The target was a 2OG-Fe(II) oxygenase from Pseudomarimonas arenosa, or possibly one domain of it. Its binding site was a surface built mostly from β-strands, with some loops alongside, and the binder was a 79-residue minibinder.

Target sequence: MRELTGFTDIRKVDAQATRYLPGHFLTAHDDDGSPTGQIRRVAYVLSLSERWHPDWGGLLNFYDGDSGQIQDTFVPAYNTLSLFTTPQYHAVSTVAPYAPLPRLSITGWLRAD

Starting binder sequence: MEVVKFSSLDDEQFKRFARILYAAVELAQRMAEEAKKDPKAREKLEGKGRISAKKNRFQLYFDDLLALAELEEAKASSQ

Here is the predicted structure of the unmutated complex.
Amino acid sequence: MRELTGFTDIRKVDAQATRYLPGHFLTAHDDDGSPTGQIRRVAYVLSLSERWHPDWGGLLNFYDGDSGQIQDTFVPAYNTLSLFTTPQYHAVSTVAPYAPLPRLSITGWLRAD
Amino acid sequence: MEVVKFSSLDDEQFKRFARILYAAVELAQRMAEEAKKDPKAREKLEGKGRISAKKNRFQLYFDDLLALAELEEAKASSQ
């Protein structure tokens, strides 16, 4: 199983519940675990807010680290699991003041340390 | 942002969640490898907005992953 993925050294899983209210955001970062002694391979976001509309913000944006251009955007739609290798430059855009629901997720890392 | 950490390795629900995540990573890797080999598979996946295989970014439906993980466990137990 592990030998088929190229992530044969993953040994740990973190999990945390996150809640973004209107006005909340997370600025661009790459989840490099080196400053904390962690070896992070995959970041994940399980999105749990019902019927999330892209106009409500809270979008997972991926950036080119050199140009700052947006390369991909994932809407945190209910019942989706977003996965990406680390490090990759990304942010959560501001949740709109008019968003009718909090942005809810379970998130964390698959780690090799 | 508000955060609550989960801290139990002995919780069976947490262990099951971790297995689903491992299965999701394996599925994403297989999809990426298929997209490298077959332009039609790549167009299908990227056209649906679910995958950026060259950049190792994926968005998958969780209920589908859960069902797949349960099938793989059943196959392993029967062998």
């Amino acid at each position: 199983m592990r030998e088929l993925t190229g992530f044969t050294d993953i040994r740990k899983v973190d999990a945390q519940a996150t809640r973004y209210l209107p006005g909340h955001f997370l600025t661009a970062h790459d989840d490099d675990g080196s400053p904390t002694g962690q070896i992070r391979r995959v970041a994940y976001v399980l999105s749990l807010s019902e019927r999330w509309h892209p106009d409500w913000g809270g979008l997972l944006n991926f950036y080119d680290g050199d140009s700052g251009q947006i390369q991909d955007t994932f809407v945190p739609a209910y019942n989706t699991l977003s996965l990406f290798t680390t490090p990759q430059y990304h942010a959560v855009s501001t949740v709109a003041p008019y968003a009718p629901l909090p942005r809810l997720s379970i998130t964390g890392w698959l780690r090799a340390d | 942002m508000e955060v609550v950490k989960f801290s139990s390795l002995d919780d069976e629900q947490f262990k099951r969640f971790a297995r689903i995540l491992y299965a999701a990573v394996e599925l994403a890797q297989r999809m990426a490898e298929e997209a490298k080999k077959d332009p039609k598979a790549r167009e299908k996946l990227e056209g649906k907005g679910r995958i950026s295989a060259k950049k190792n970014r994926f968005q998958l439906y969780f209920d589908d992953l859960l069902a797949l993980a349960e099938l793989e466990e059943a196959k392993a137990s029967s062998q």

All structures and binding outcomes here were predicted by computation, and none was measured.

In the starting model, the binder's first strand paired with the target around A17 and R19, and its second strand ran along target L81 to T85. Its first helix lay over a hydrophobic patch that included target V13, Y44 and L110. Each variant was made from the current lead, meaning the best design so far, and compared with it.

## Variant 1: R57H

Given R57H, the binder was predicted to bind the target worse. On the binder's second strand, R57 had lain against target F62, F74 and F84, hydrogen-bonded to Q71 and Q88, and formed a salt bridge with D72. Histidine kept the aromatic contacts and a hydrogen bond to D72, but lost the salt bridge and both glutamines. It was probably too short and too weakly charged to replace arginine.

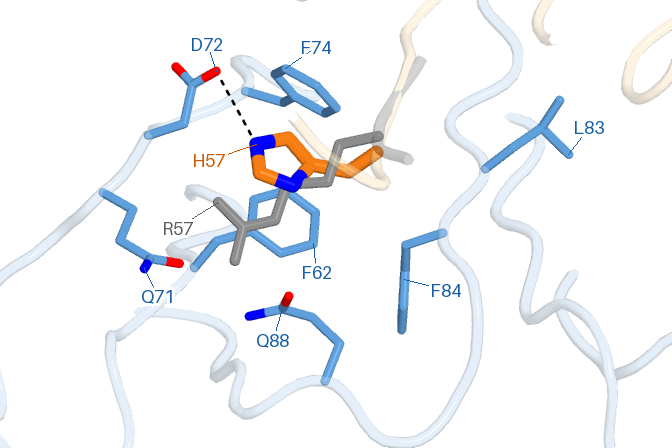
R57H near target F62, Q71, D72, F74 and Q88, with the old side chain gray, the new one orange and target residues blue. Throughout, dashed lines are the polar contacts of just the one model drawn; a bond that most other predictions lack is treated as absent in the text.

## Variant 2: F58L

The expected effect of F58L on affinity was detrimental. Both residues made the same backbone hydrogen bonding with target L83, so the strand pairing survived, while contacts elsewhere shifted in both directions. The phenyl ring may have supported the binder's own packing, but the contacts did not establish a cause.

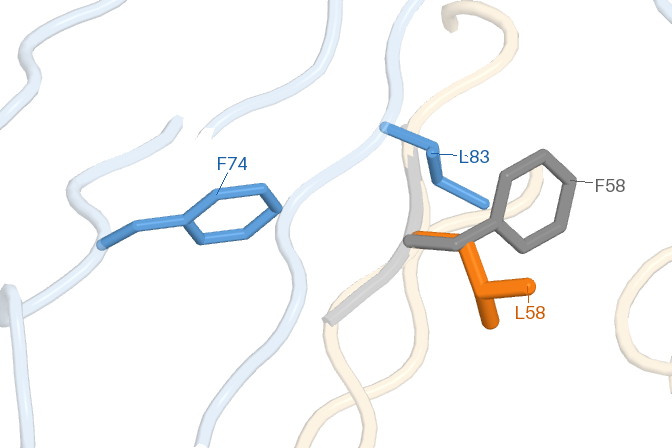
F58L beside target F74 and L83.

## Variant 3: S52N

Judged against the current lead, S52N conferred greatly improved predicted binding. In a binder loop, S52 had hydrogen-bonded to target D72. Asparagine kept that bond and also packed against D72, suggesting that the longer amide fitted the acidic side chain more closely. The gain came despite lost contacts elsewhere with target T5, Q71 and N79. This variant became the current lead.

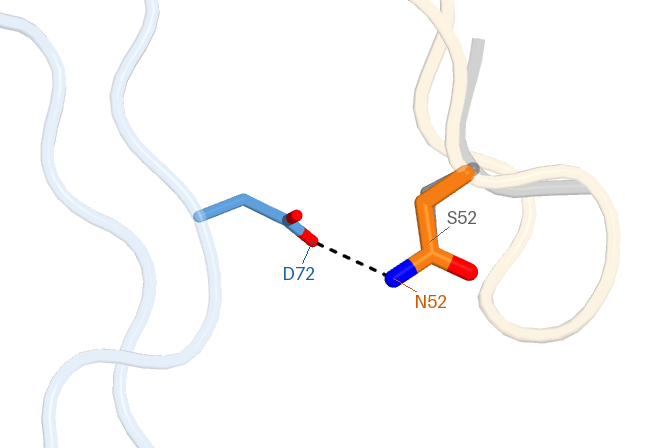
S52N beside target D72.

## Variant 4: R16L and F17V

Our model suggested that R16L with F17V severely hindered recognition of the target. Both lay in the binder's first helix, where position 16 made no lasting target contact with either side chain. F17 had rested against target Y44 and I106, whereas valine only grazed V13. Losing the ring's reach was a plausible cause, although this pair could not separate the substitutions.

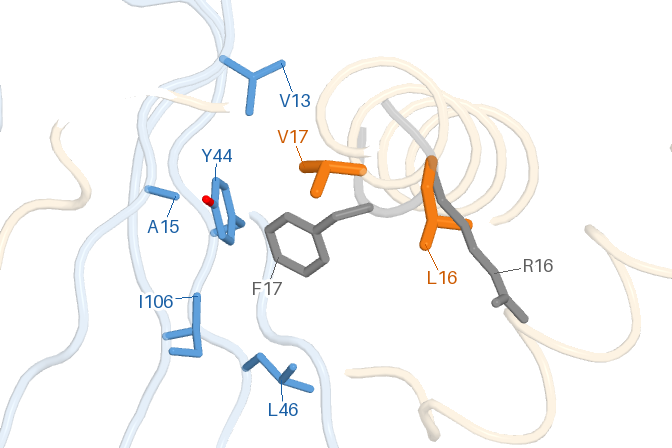
R16L and F17V, with target V13, Y44, L46 and I106.

## Variant 5: Q13E and K36A

Our calculations indicated that Q13E with K36A favored complex formation. Neither position in the binder's first helix touched the target consistently, before or after, so the contacts did not explain the gain. The pair made the binder more negative and might have affected helix stability, but neither substitution could be credited alone. Both were carried forward with S52N as the current lead.

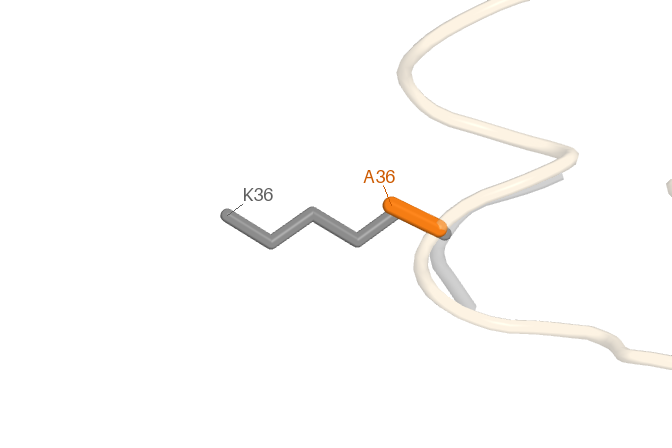
K36A, with no target residue close enough to be drawn.

## Variant 6: F58Y

Relative to the current lead, F58Y greatly weakened the predicted association. The backbone pairing with target L83 persisted, and no contact change accounted for the drop. Tyrosine adds only a hydroxyl, so this result and F58L together hinted at a snug, nonpolar setting suited to phenylalanine.

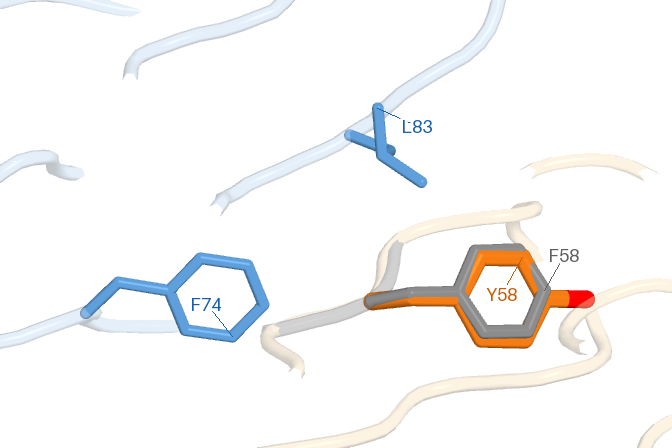
F58Y beside target F74 and L83.

## Variant 7: N56G and R57I

With N56G and R57I, the binder was expected to bind worse. Glycine retained the backbone pairing with target T85 but lost asparagine's packing against it. Isoleucine still touched target F62, D72, F74 and Q88, but its nonpolar side chain could supply neither the salt bridge nor the hydrogen bonds of arginine. Either substitution could have contributed.

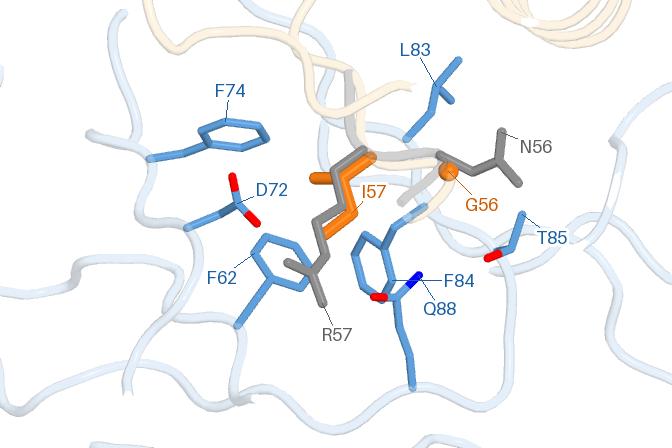
N56G and R57I, with target F62, D72, F74, T85 and Q88.

## Variant 8: R57I

The predicted effect of R57I alone on affinity was strongly detrimental. The complex could not be modelled with confidence, so no new contacts could be assigned. As with histidine, the likely cost was arginine's polar network with target Q71, D72 and Q88. Why isoleucine had done less harm alongside N56G remained unclear.

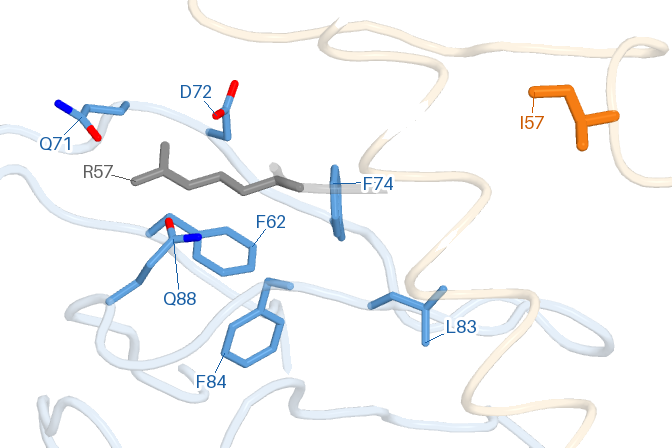
R57I laid onto the earlier design's pose, near target F62, Q71, D72, F74 and Q88.

## Variant 9: L60Y

Compared with the current lead, L60Y conferred greatly diminished binding in the model. This second-strand position kept its backbone pairing with target L81, while binder D63 lost a backbone hydrogen bond to target N79. A bulky, partly polar ring may have crowded the space leucine occupied and disturbed the binder's next helix.

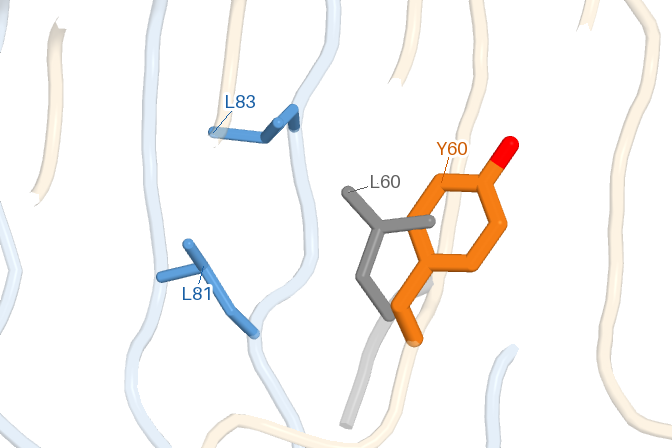
L60Y beside target L81 and L83.

## Variant 10: N56G

Our model suggested that N56G alone hindered recognition. Glycine preserved the pairing with target T85 and added a backbone hydrogen bond to Q88, but no longer packed against T85. That missing contact, or extra flexibility at the start of the binder's strand, probably outweighed the new bond.

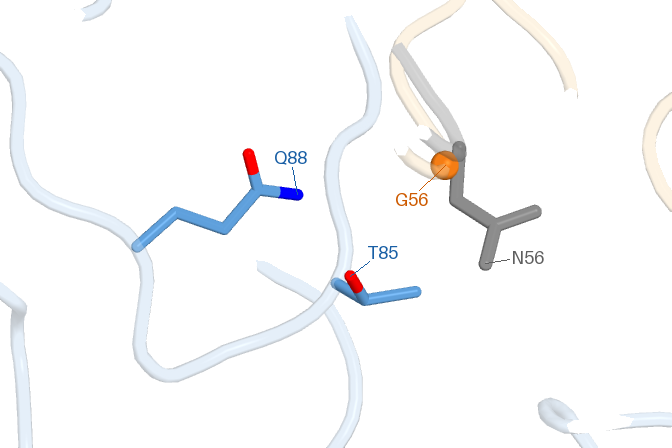
N56G beside target T85 and Q88.

## Variant 11: Q29M and E46K

Our calculations indicated that Q29M with E46K disfavored complex formation. In the binder's first helix, Q29 had touched target L4 and T5, while methionine met F7 instead. Position 46, in the second helix, reversed its charge but had no persistent target contact either way. Binder R50 gained contacts with target T73 and F74, and the reason for the net loss stayed unresolved.

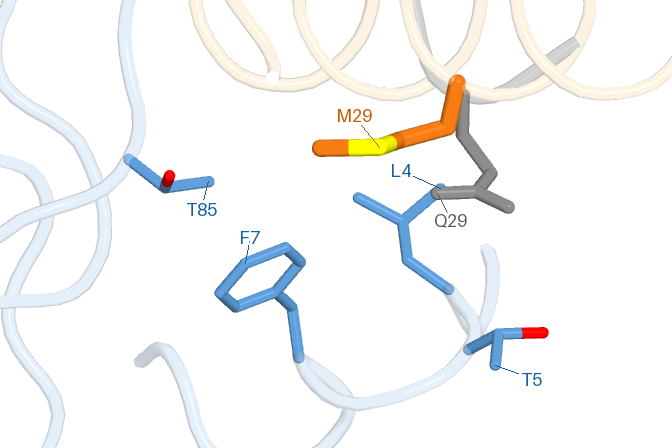
Q29M, with target L4, T5, F7 and T85.

## Variant 12: M1G and R57I

Relative to the current lead, M1G with R57I sharply weakened the computed association, and no reliable binding pose emerged. Binder M1 had packed against target T18, Y20 and L26, using a side chain that glycine lacks. However, R57I had already caused a similar loss alone, so the cost of M1G could not be judged.

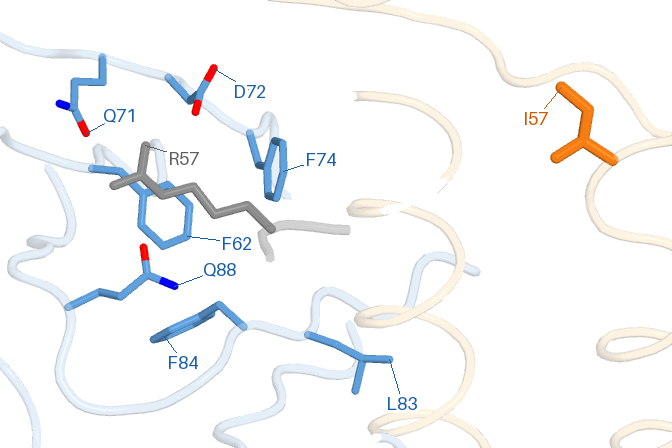
R57I laid onto the earlier design's pose, with target Q71, D72, F74 and Q88.

## Variant 13: E12R and V25P

A binder carrying E12R and V25P was predicted to bind worse. Position 12 made no sustained target contact before or after. Proline at 25 kept valine's contact with target V42 and added L4 and L110, but binder F14 and A18 lost target V13, and binder L21 lost target L110. Proline interrupts helical hydrogen bonding and may have bent the first helix, although the charge reversal could also have mattered.

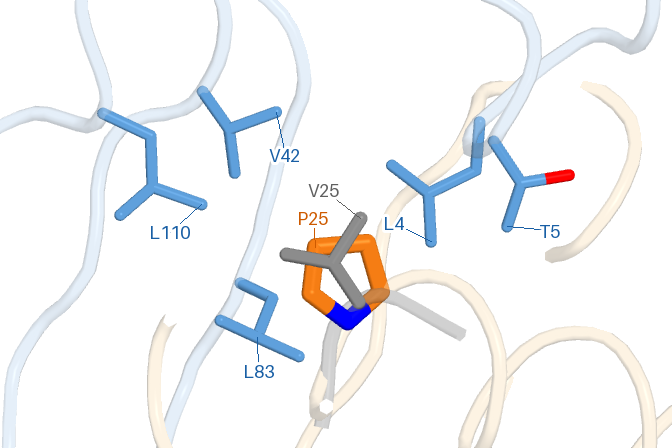
V25P, with target L4, V42, L83 and L110.

## Variant 14: K37R and R57I

The expected effect of K37R with R57I on affinity was severely detrimental, and the binder could not be placed confidently on the target. Binder K37, in the first helix, had made no stable target contact. Losing R57 was enough to account for the result, and the conservative K37R evidently offered no rescue.

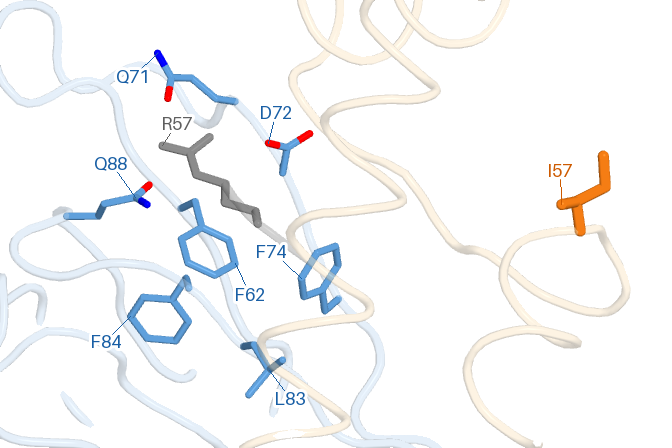
R57I laid onto the earlier design's pose, among target F62, Q71, D72, F74 and Q88.

## Variant 15: F58N and L60F

Judged against the current lead, F58N with L60F conferred much poorer predicted binding. Backbone pairing with target L83 and L81 remained, but binder R57 lost its packing on target Q88, and binder D63 lost its backbone bond to target N79. Polarity at 58 and a ring at 60 each echoed an earlier loss, so both may have disturbed packing around the strand.

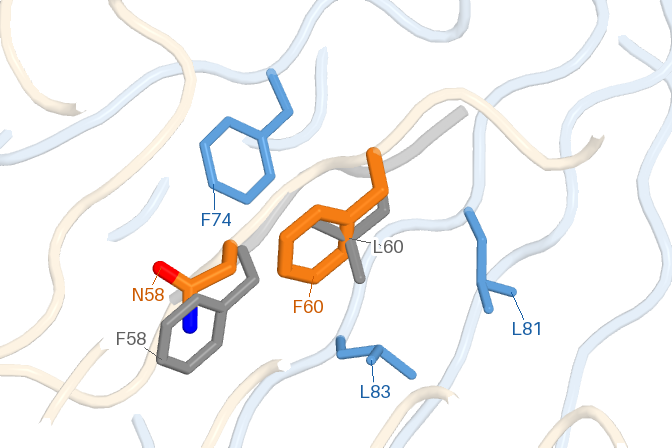
F58N and L60F, with target F74, L81 and L83.

## Variant 16: Q59A

Our model suggested that Q59A did not appreciably affect recognition. On the binder's second strand, Q59 had packed against target F74 and T80 and hydrogen-bonded to S82 and the backbone of V75. Alanine kept only the F74 contact. Those hydrogen bonds may have barely repaid the cost of removing water from the polar groups. The current lead kept Q59.

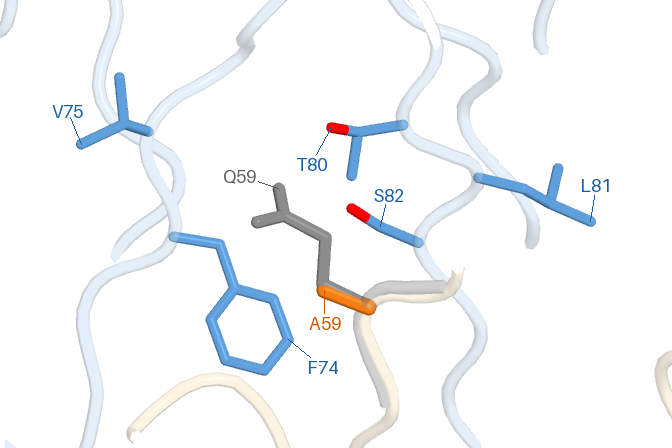
Q59A, with target F74, V75, T80 and S82.

## Variant 17: M1H and D63I

Our calculations indicated that M1H with D63I strongly disfavored complex formation. At the binder's N-terminus, histidine still touched target Y20 and L26, but lost T18 and traded the backbone bond to H24 for packing. In the third helix, D63 had packed against and hydrogen-bonded to target N79, and isoleucine kept none of this. Both ends of the interface changed, so the loss could not be pinned on either.

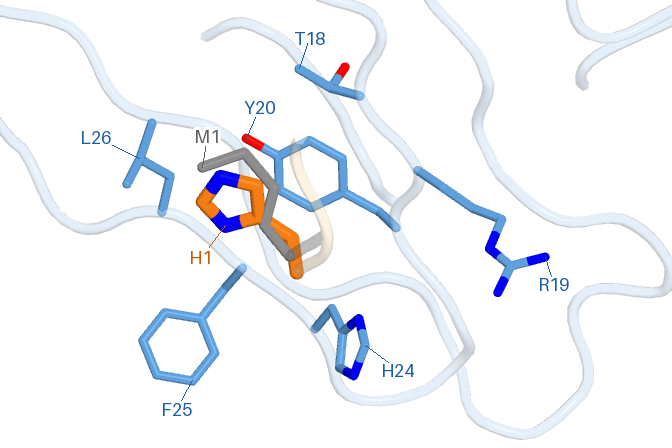
M1H, with target T18, Y20, H24 and L26.

## Variant 18: F17V

Relative to the current lead, F17V alone greatly weakened the predicted association. Valine lost the ring's contacts with target Y44 and I106 and made no lasting replacement. F17V was therefore sufficient for a large loss without R16L, probably because the short side chain left this hydrophobic patch unfilled.

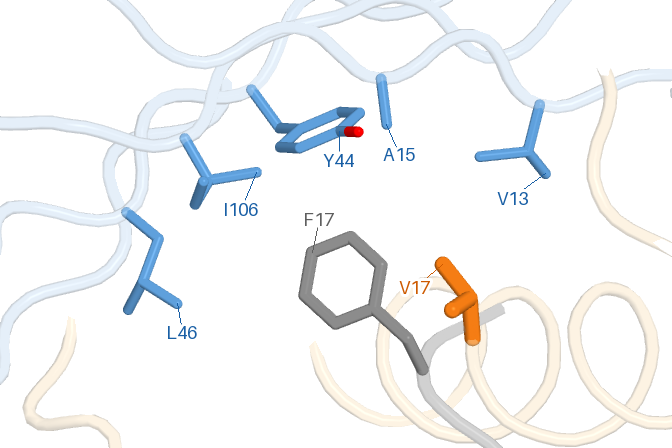
F17V, with target V13, Y44, L46 and I106.

## Variant 19: V4I

Given V4I, the binder was expected to bind about as well as before. This first-strand position paired with target A17 through its backbone in both cases. Valine and isoleucine are both β-branched and suit strands, which probably made the swap harmless. It was not carried forward.

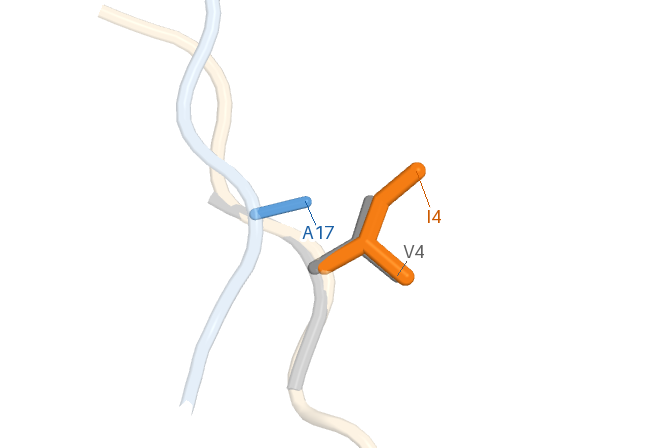
V4I beside target A17.

## The final design

The best design was variant 5, which carried Q13E, K36A and S52N. It was predicted to bind far better than the starting design, and its interface was modelled with confidence.

Final binder sequence: MEVVKFSSLDDEEFKRFARILYAAVELAQRMAEEAAKDPKAREKLEGKGRINAKKNRFQLYFDDLLALAELEEAKASSQ

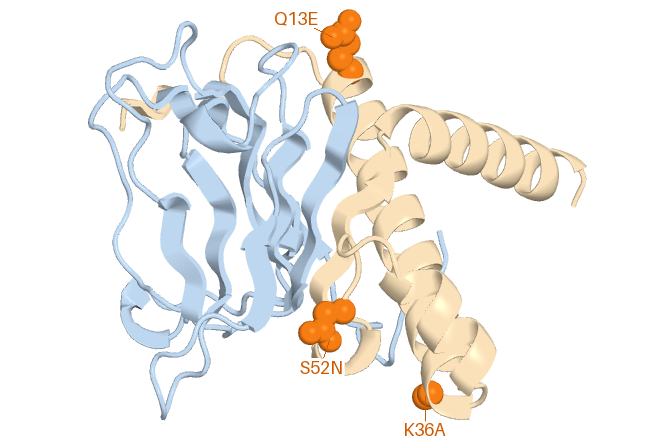
The final complex, with the target pale blue, the binder pale orange and side chains that differ from the start as orange spheres.

## What the target wanted

The predictions favored two paired binder strands with a helix covering the target's hydrophobic patch. The clearest side-chain preferences were arginine at binder position 57, reaching target Q71, D72 and Q88; asparagine at 52, against target D72; and a large aromatic at 17, against target Y44 and I106. Asparagine at 56 was preferred to glycine beside target T85. Phenylalanine at 58 and leucine at 60 also appeared to matter, even though their steady target contacts ran through the backbone.

Binder positions 4 and 59 tolerated the substitutions tried. Evidence for keeping binder M1, V25, Q29 and D63, and for adopting E13 and A36, came only from paired substitutions. The predictions argued against removing the long, charged side chain at 57, shrinking 17, making 58 smaller or more polar, placing a ring at 60 and, less certainly, putting proline into the first helix.